Fitting a nanobody to a bacterial DUF2442 domain

A surface that mixes aromatic rings, acidic side chains and exposed loop backbone makes competing demands: a binder must cover the nonpolar parts without stranding the polar groups it shields from water. One such surface lies on a bacterial DUF2442 domain-containing protein, the target here. All structures and binding effects described come from computation rather than measurement.

Target sequence: MFTEVVKAEYAGGYRVRLWFNDHVEKTVDLENSLRGKVFEPLKNPELFKRFSVKFNTIEWENGADFAPEYLYALPVAD

Starting nanobody: QVQLQESGGGLVQAGGSLRLSCAASGNISSFHSRGWYRQAPGKEREFVAAIHFDGGANYADSVKGRFTISRDNAKNTVYLQMNSLKPEDTAVYYCASDSHRYWGQGTQVTVSS

Predicted starting complex, target first:
Amino acid sequence: MFTEVVKAEYAGGYRVRLWFNDHVEKTVDLENSLRGKVFEPLKNPELFKRFSVKFNTIEWENGADFAPEYLYALPVAD
Amino acid sequence: QVQLQESGGGLVQAGGSLRLSCAASGNISSFHSRGWYRQAPGKEREFVAAIHFDGGANYADSVKGRFTISRDNAKNTVYLQMNSLKPEDTAVYYCASDSHRYWGQGTQVTVSS
């Protein structure tokens, strides 16, 4: 079974609430995850908020996305 | 367009080792992570290991302590070092990108008892 994000909601700052296909729900903080060429623009909060669930994970219009396994392994954020 | 190419599979005796390679080409600047998956005959494809932009890695419980994932960013290549191989590790091993959008063609690993 593959890890899949089924739903995602913006949770303030650089935090996103994630729902996974195994029914785990958690909020993660992506501030320190926005590294690399395609992720640098997402440090702008207005762009960071504009994600959607595609290919079983979160993706932004510029093509940035995260591996579901990476998101699943992140510590829970408050 | 992205292409992923696996290599390094083969036949090995139980207890032996193999190192798989996954070379990436094309527009790969957006990759955050890459992973290895495997599929044994008659079974579903399963997660093996992934390595992320920060060097962190995740492993399936069945391979922890035996397999190590690593990368060489200069060569756009990810490696899977497989030690202490068991017959149940026999499978086709696939390399995949971040969102599981891009897959390689697979490389056969056969572990004889």
């Amino acid at each position: 079974m593959f890890t899949e994000v089924v739903k995602a909601e913006y949770a303030g700052g650089y935090r996103v609430r994630l729902w996974f296909n195994d029914h785990v729900e958690k909020t993660v903080d992506l501030e320190n995850s926005l590294r690399g060429k395609v992720f640098e623009p997402l440090k702008n909060p207005e762009l960071f908020k504009r994600f959607s669930v595609k290919f079983n994970t979160i993706e932004w219009e510029n093509g940035a996305d995260f591996a579901p396994e990476y998101l699943y392994a992140l510590p829970v954020a408050d | 367009q992205v292409q992923l190419q696996e290599s390094g599979g083969g036949l090995v005796q139980a207890g032996g080792s193999l190192r798989l390679s996954c070379a990436a080409s094309g527009n790969i600047s957006s990759f955050h992570s890459r992973g290895w998956y495997r599929q044994a005959p008659g079974k579903e494809r399963e997660f093996v290991a992934a390595i992320h932009f920060d060097g962190g890695a995740n492993y399936a419980d069945s391979v922890k302590g035996r397999f190590t994932i690593s990368r060489d960013n200069a060569k756009n290549t990810v490696y899977l070092q497989m030690n202490s191989l068991k017959p149940e590790d026999t499978a086709v091993y696939y390399c995949a990108s971040d969102s599981h959008r891009y897959w390689g063609q697979g490389t056969q690993v056969t572990v004889s008892s």

Residues are numbered sequentially along each chain, without an antibody numbering scheme. Initially, the binder's CDR1 and CDR2 loops lie against target residues including V38, F39 and Y70, while CDR3 and the framework meet F2, F55, D65 and E69. Every variant edits the binder and is compared with the incumbent, the best design so far.

The first edit is D54G in CDR2, where the aspartate only grazes target R35. D54G in the binder is predicted to strengthen binding greatly, and the variant becomes the incumbent. Glycine makes slight contact with target R35 and F39, while binder H32 and S33 gain hydrogen bonds to the backbone of target G63 and A67, respectively. Removing the side chain probably lets the binder settle differently, with benefits beyond the edited position.

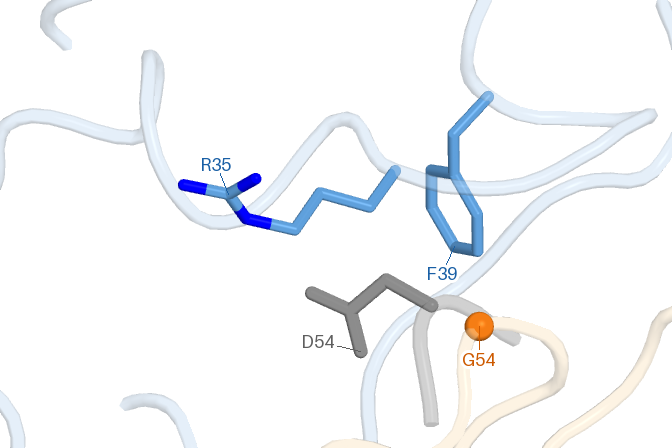
D54G near target R35 and F39, with the old binder laid onto the new pose, the old side chain gray, the new residue orange and target residues blue. Here and below, any dashes link polar atoms that lie close in one sampled model; the description keeps to bonds found in a majority of the models.

G54E replaces that lightly touching glycine with a long acidic side chain. The variant's predicted binding underperforms the incumbent's. Glutamate lies against target G36, V38 and F39 and hydrogen-bonds to the backbone of K37 and V38, but binder N58 loses its bond to the backbone of target E69. The new contacts may not repay the cost of accommodating a side chain here.

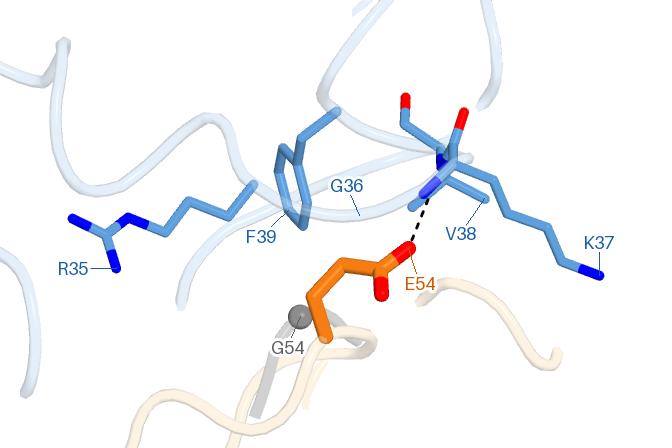
G54E with the target loop from R35 to F39.

F53Y/S99D/R101L alters CDR2 and CDR3 together. In the incumbent, F53 rests on target V38, R101 rests on F55, and S99 touches P68 while hydrogen-bonding to the F55 backbone. From the model, it seems that this variant binds far less strongly. No reliable bound arrangement emerges. Additional negative charge near target D65 could be unfavorable, but no single edit can be blamed.

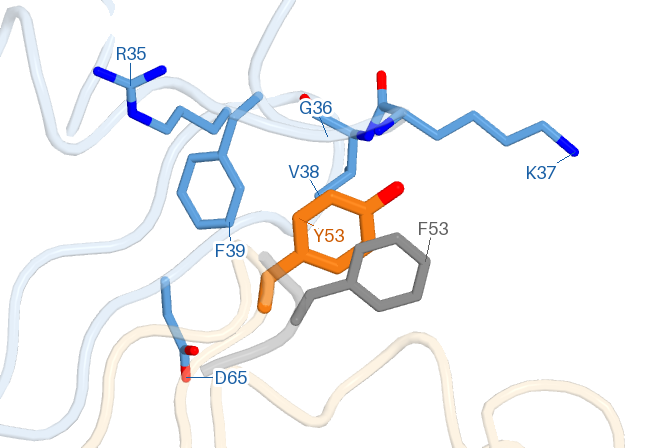
F53Y from the triple variant, laid onto the earlier pose, with target R35 to F39 and D65.

N58I changes a CDR2 asparagine that touches target Y70 and hydrogen-bonds to the E69 backbone. Per the model, binding moves neither clearly up nor down, so asparagine stays. Isoleucine contacts target E69, Y70 and A73, and this nonpolar packing plausibly offsets the lost hydrogen bond.

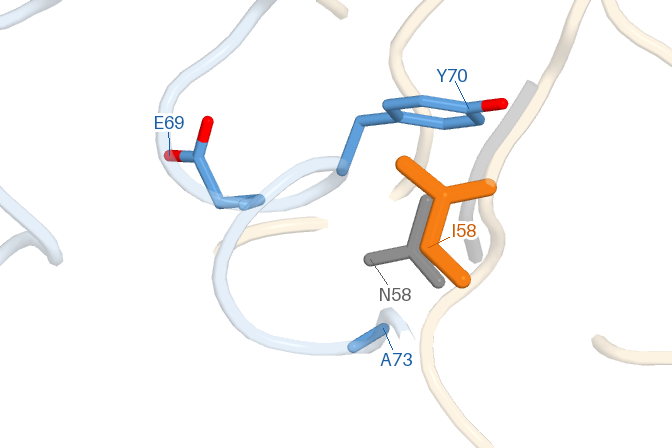
N58I with target E69, Y70 and A73.

H32K replaces a CDR1 histidine that lies against target D65 and bonds to the G63 backbone. The edit is predicted to leave binding about as it is, and is not kept. Lysine preserves the backbone bond and forms a salt bridge with target E59, while binder F53 gains contact with target K37. A surface salt bridge often yields little, since both charges already interact well with water.

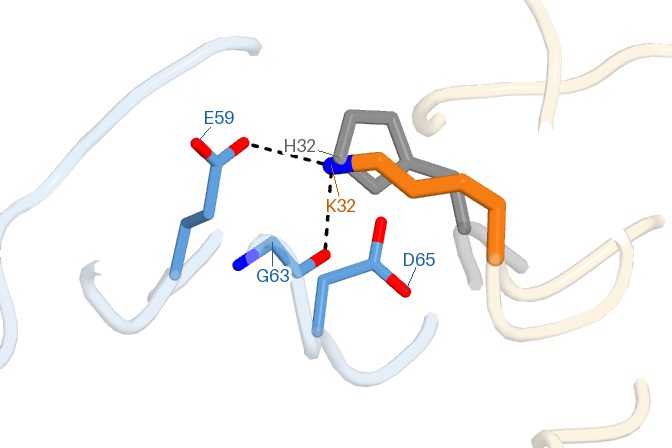
H32K with target E59, G63 and D65.

G54L puts a branched hydrocarbon in place of the glycine bordering target R35 and F39. The variant's computed binding falls far short of the incumbent's. The model finds no convincing placement for it. Because leucine is uncharged, the difficulty at this position probably involves space or backbone flexibility rather than charge alone.

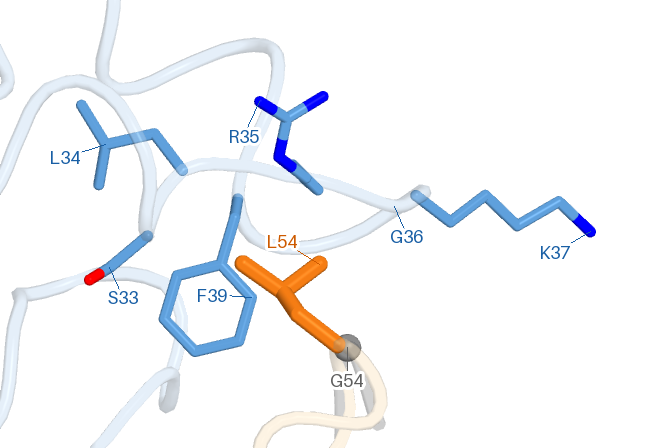
G54L laid onto the earlier pose, with target S33 to K37 and F39.

R101I changes the CDR3 arginine that lies against target F55. In the prediction, this variant appears to bind far less strongly than the incumbent. Isoleucine still touches F55, so the contacts do not explain the loss. Arginine's positive charge may suit the aromatic ring or the acidic target surface, and the result makes R101L a suspect in the earlier triple variant.

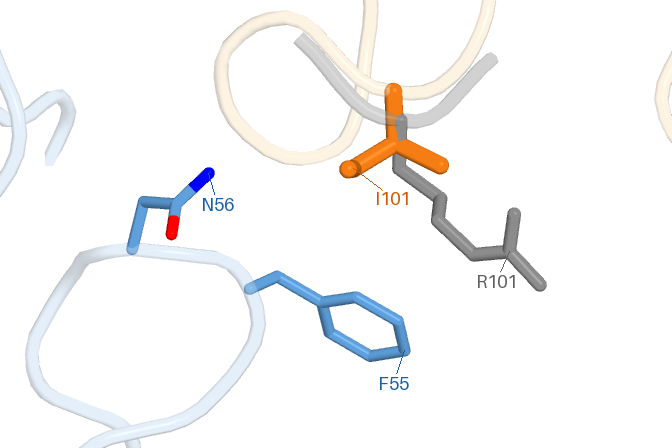
R101I with target F55 and N56.

F31Q/H52I/F53Y spans CDR1 and CDR2. Beforehand, F31 contacts target V38 and G63, H52 contacts F39, F66 and Y70, and F53 contacts V38. Modelled binding moves upward, and all three edits enter the incumbent. Q31 retains V38, I52 retains F66 and Y70, and Y53 spreads across target G36, K37, V38 and F39. Binder N58 trades contact with target Y70 for A73. Broader loop coverage and a nonpolar residue against the rings are both plausible benefits, but the credit belongs to the set.

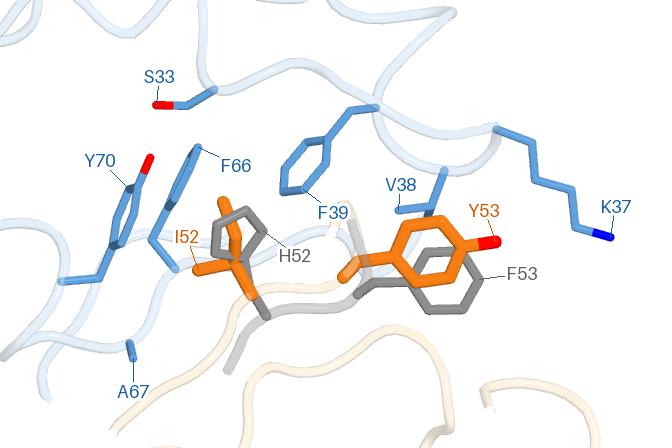
H52I and F53Y with target S33, K37, V38, F39, F66, A67 and Y70.

S99R enlarges the CDR3 serine that touches target P68 and bonds to the F55 backbone. S99R in the binder is predicted to weaken binding severely. Arginine lies on target F55 and T57 and forms salt bridges with E59 and D65, but both of serine's interactions disappear. A small, well-placed polar group is apparently worth more here than charge pairing by a long, flexible chain.

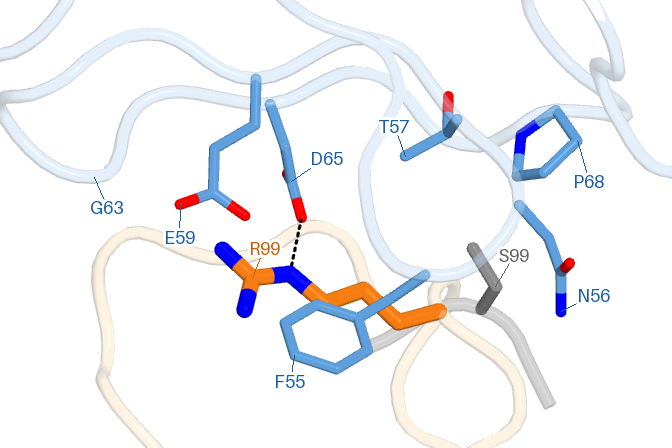
S99R with nearby target residues, including F55, T57, E59, D65 and P68.

G54D restores the original aspartate in the new background, where glycine still skims target R35 and F39. The variant's modelled binding underperforms the incumbent's. Aspartate presses against both residues and binder I52 gains target F39, but binder Y53 loses target G36 and binder N58 loses target A73. As with glutamate, a side chain here seems to disturb contacts made by neighboring residues.

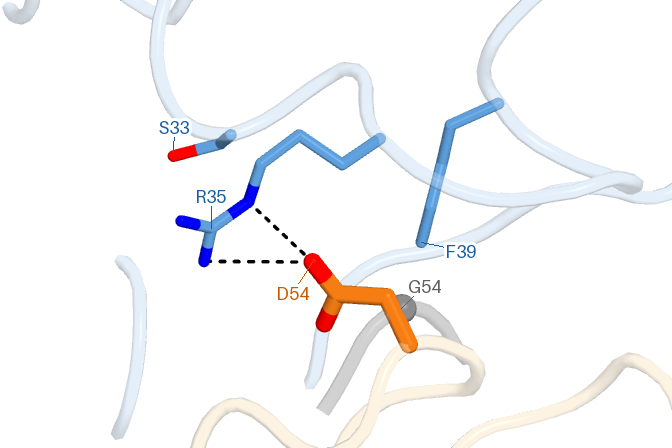
G54D with target S33, R35 and F39.

I52W substitutes the largest aromatic side chain for the isoleucine resting on target F66 and Y70. It seems from the calculation that the variant binds far less strongly. Tryptophan adds contacts with target S33 and F39, including a hydrogen bond to the backbone of target S33. However, the binder's own S33 loses a bond to target D65, and binder Y53 and N58 lose target G36 and A73, respectively. The ring probably wedges the surfaces out of register.

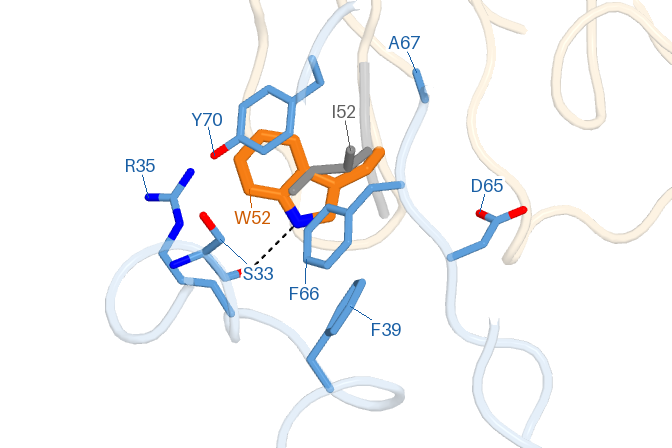
I52W with nearby target residues, including S33, F39, D65, F66 and Y70.

Y53Q exchanges the CDR2 tyrosine covering target G36 through F39 for a flexible amide. Per the model, binding moves downward. Glutamine reaches only V38, although binder I52 picks up target F39. This suggests that the broad face of a ring covers the loop in a way a narrow chain cannot.

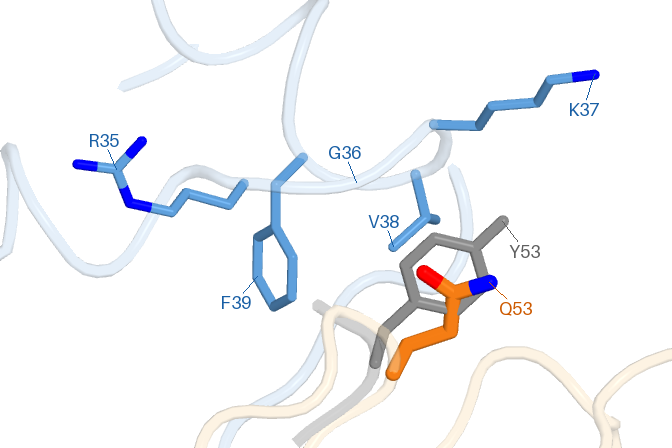
Y53Q with the target loop from R35 to F39.

S33A removes the hydroxyl from the binder's CDR1 serine. This residue touches target A67 and hydrogen-bonds to its backbone, and also bonds to target D65 through both side chain and backbone. The edit is predicted to strengthen binding and is carried forward. Alanine keeps the backbone bond to D65 and nestles against target F66 and A67, while binder N58 regains target Y70. The hydroxyl's bonds may never have repaid the cost of taking it out of water, a cost that a methyl group avoids.

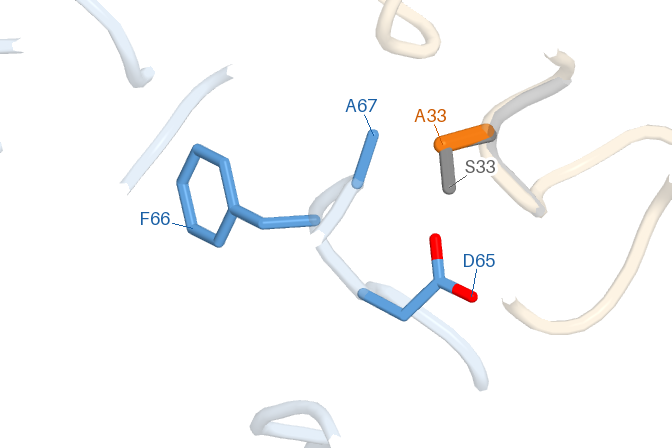
Binder S33A with target D65, F66 and A67.

A33V enlarges this alanine, which sits against target F66 and A67 and bonds to D65 through its backbone. The variant's predicted binding greatly underperforms the incumbent's. Valine preserves those interactions and also presses on D65, but binder Y37 loses its packing against target E69, and binder N58 shifts from target Y70 to E69. Binder D98 is no longer close to the like-charged target D65, yet this brings no rescue. The space appears too tight for a branched side chain.

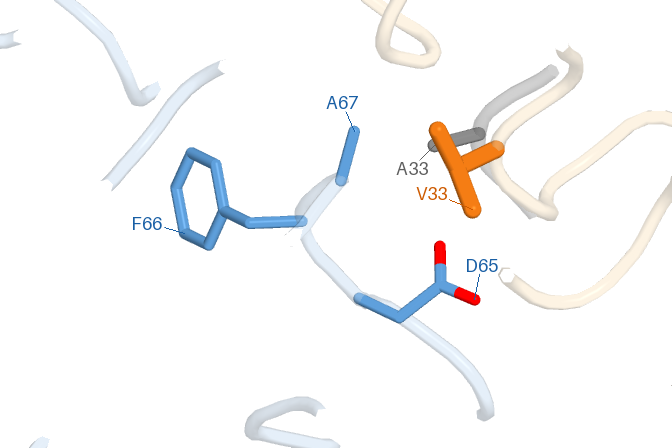
A33V with target D65, F66 and A67.

I52F places a phenyl ring where isoleucine meets target F66 and Y70. This variant appears, in the model, to bind far less strongly than the incumbent. Phenylalanine additionally reaches target S33 and F39, but again binder Y37 loses packing on target E69 and binder N58 moves from target Y70 to E69. Together with tryptophan, it suggests that large rings overfill this position despite the aromatic surroundings.

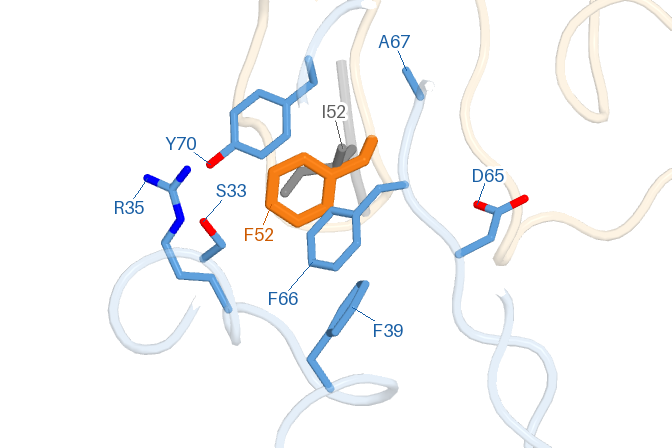
I52F with nearby target residues, including S33, F39, F66 and Y70.

Y53V replaces the tyrosine spanning target G36 through F39 with a short nonpolar side chain. Computed binding moves downward. Valine touches only F39, and binder N58 loses target Y70. Since both polar glutamine and nonpolar valine fall short, tyrosine's advantage probably lies in its reach and flat shape.

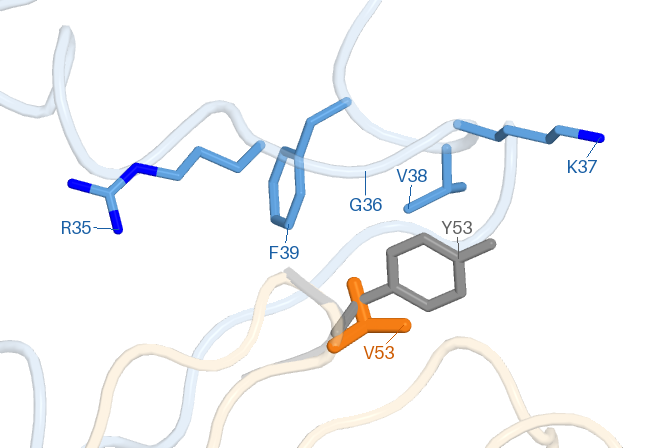
Y53V with the target loop from R35 to F39.

A50D introduces a charge in CDR2, where alanine just brushes target A67. A50D in the binder is predicted to weaken binding sharply. Aspartate finds no consistent partner on the target, binder Y37 loses packing on target E69, and binder N58 loses target Y70 and A73. An unpaired carboxylate facing an acidic region probably unsettles the interface, showing that a residue with little contact can still be tightly constrained.

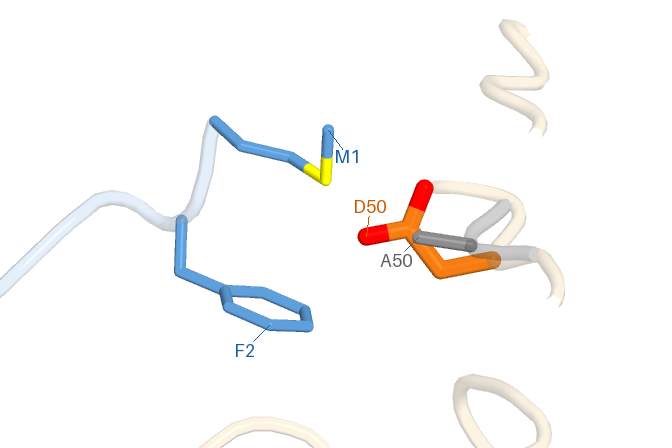
A50D with target M1 and F2, the old binder laid onto the new pose.

G56A adds a methyl group to a CDR2 glycine in glancing contact with target Y70. The variant's predicted binding roughly parallels the incumbent's, so glycine stays. Alanine makes fuller contact with Y70, but the added surface is presumably too small to matter.

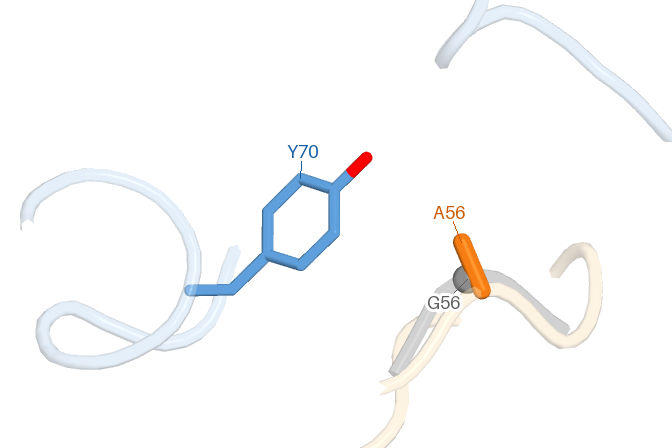
G56A with target Y70.

The best design overall carries F31Q/S33A/H52I/F53Y/D54G. It is predicted to bind far more strongly than the starting nanobody, and its interface is modelled with confidence.

Final sequence: QVQLQESGGGLVQAGGSLRLSCAASGNISSQHARGWYRQAPGKEREFVAAIIYGGGANYADSVKGRFTISRDNAKNTVYLQMNSLKPEDTAVYYCASDSHRYWGQGTQVTVSS

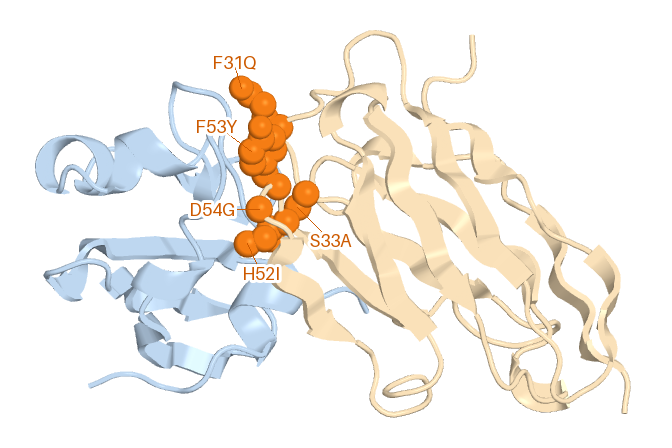
The final complex, with the target pale blue, the binder pale orange and side chains that differ from the start as orange spheres.

For this target, the predictions favor a close fit with side chains of carefully limited size. In the binder, alanine at 33 fits against target F66 and A67 while its backbone bonds to D65. Position 52 favors compact, nonpolar isoleucine over large rings against target F66 and Y70, whereas 53 favors a broad tyrosine across target G36 through F39. Glycine is preferred at 54 and uncharged alanine at 50. In CDR3, serine at 99 bonds to the target's F55 backbone, and arginine at 101 lies against F55. Binder Y37, R45, F47, H100 and W103 collectively cover target F2 and E69, although no edit tests them. Positions 32, 56 and 58 each tolerate the alternative tried.

The predictions disfavor branching at 33, large rings at 52, smaller residues at 53, acidic or bulky side chains at 54, an acid at 50, a long cation at 99 and isoleucine at 101. Extra contacts and salt bridges are a poor bargain on this surface when they displace interactions the binder already makes.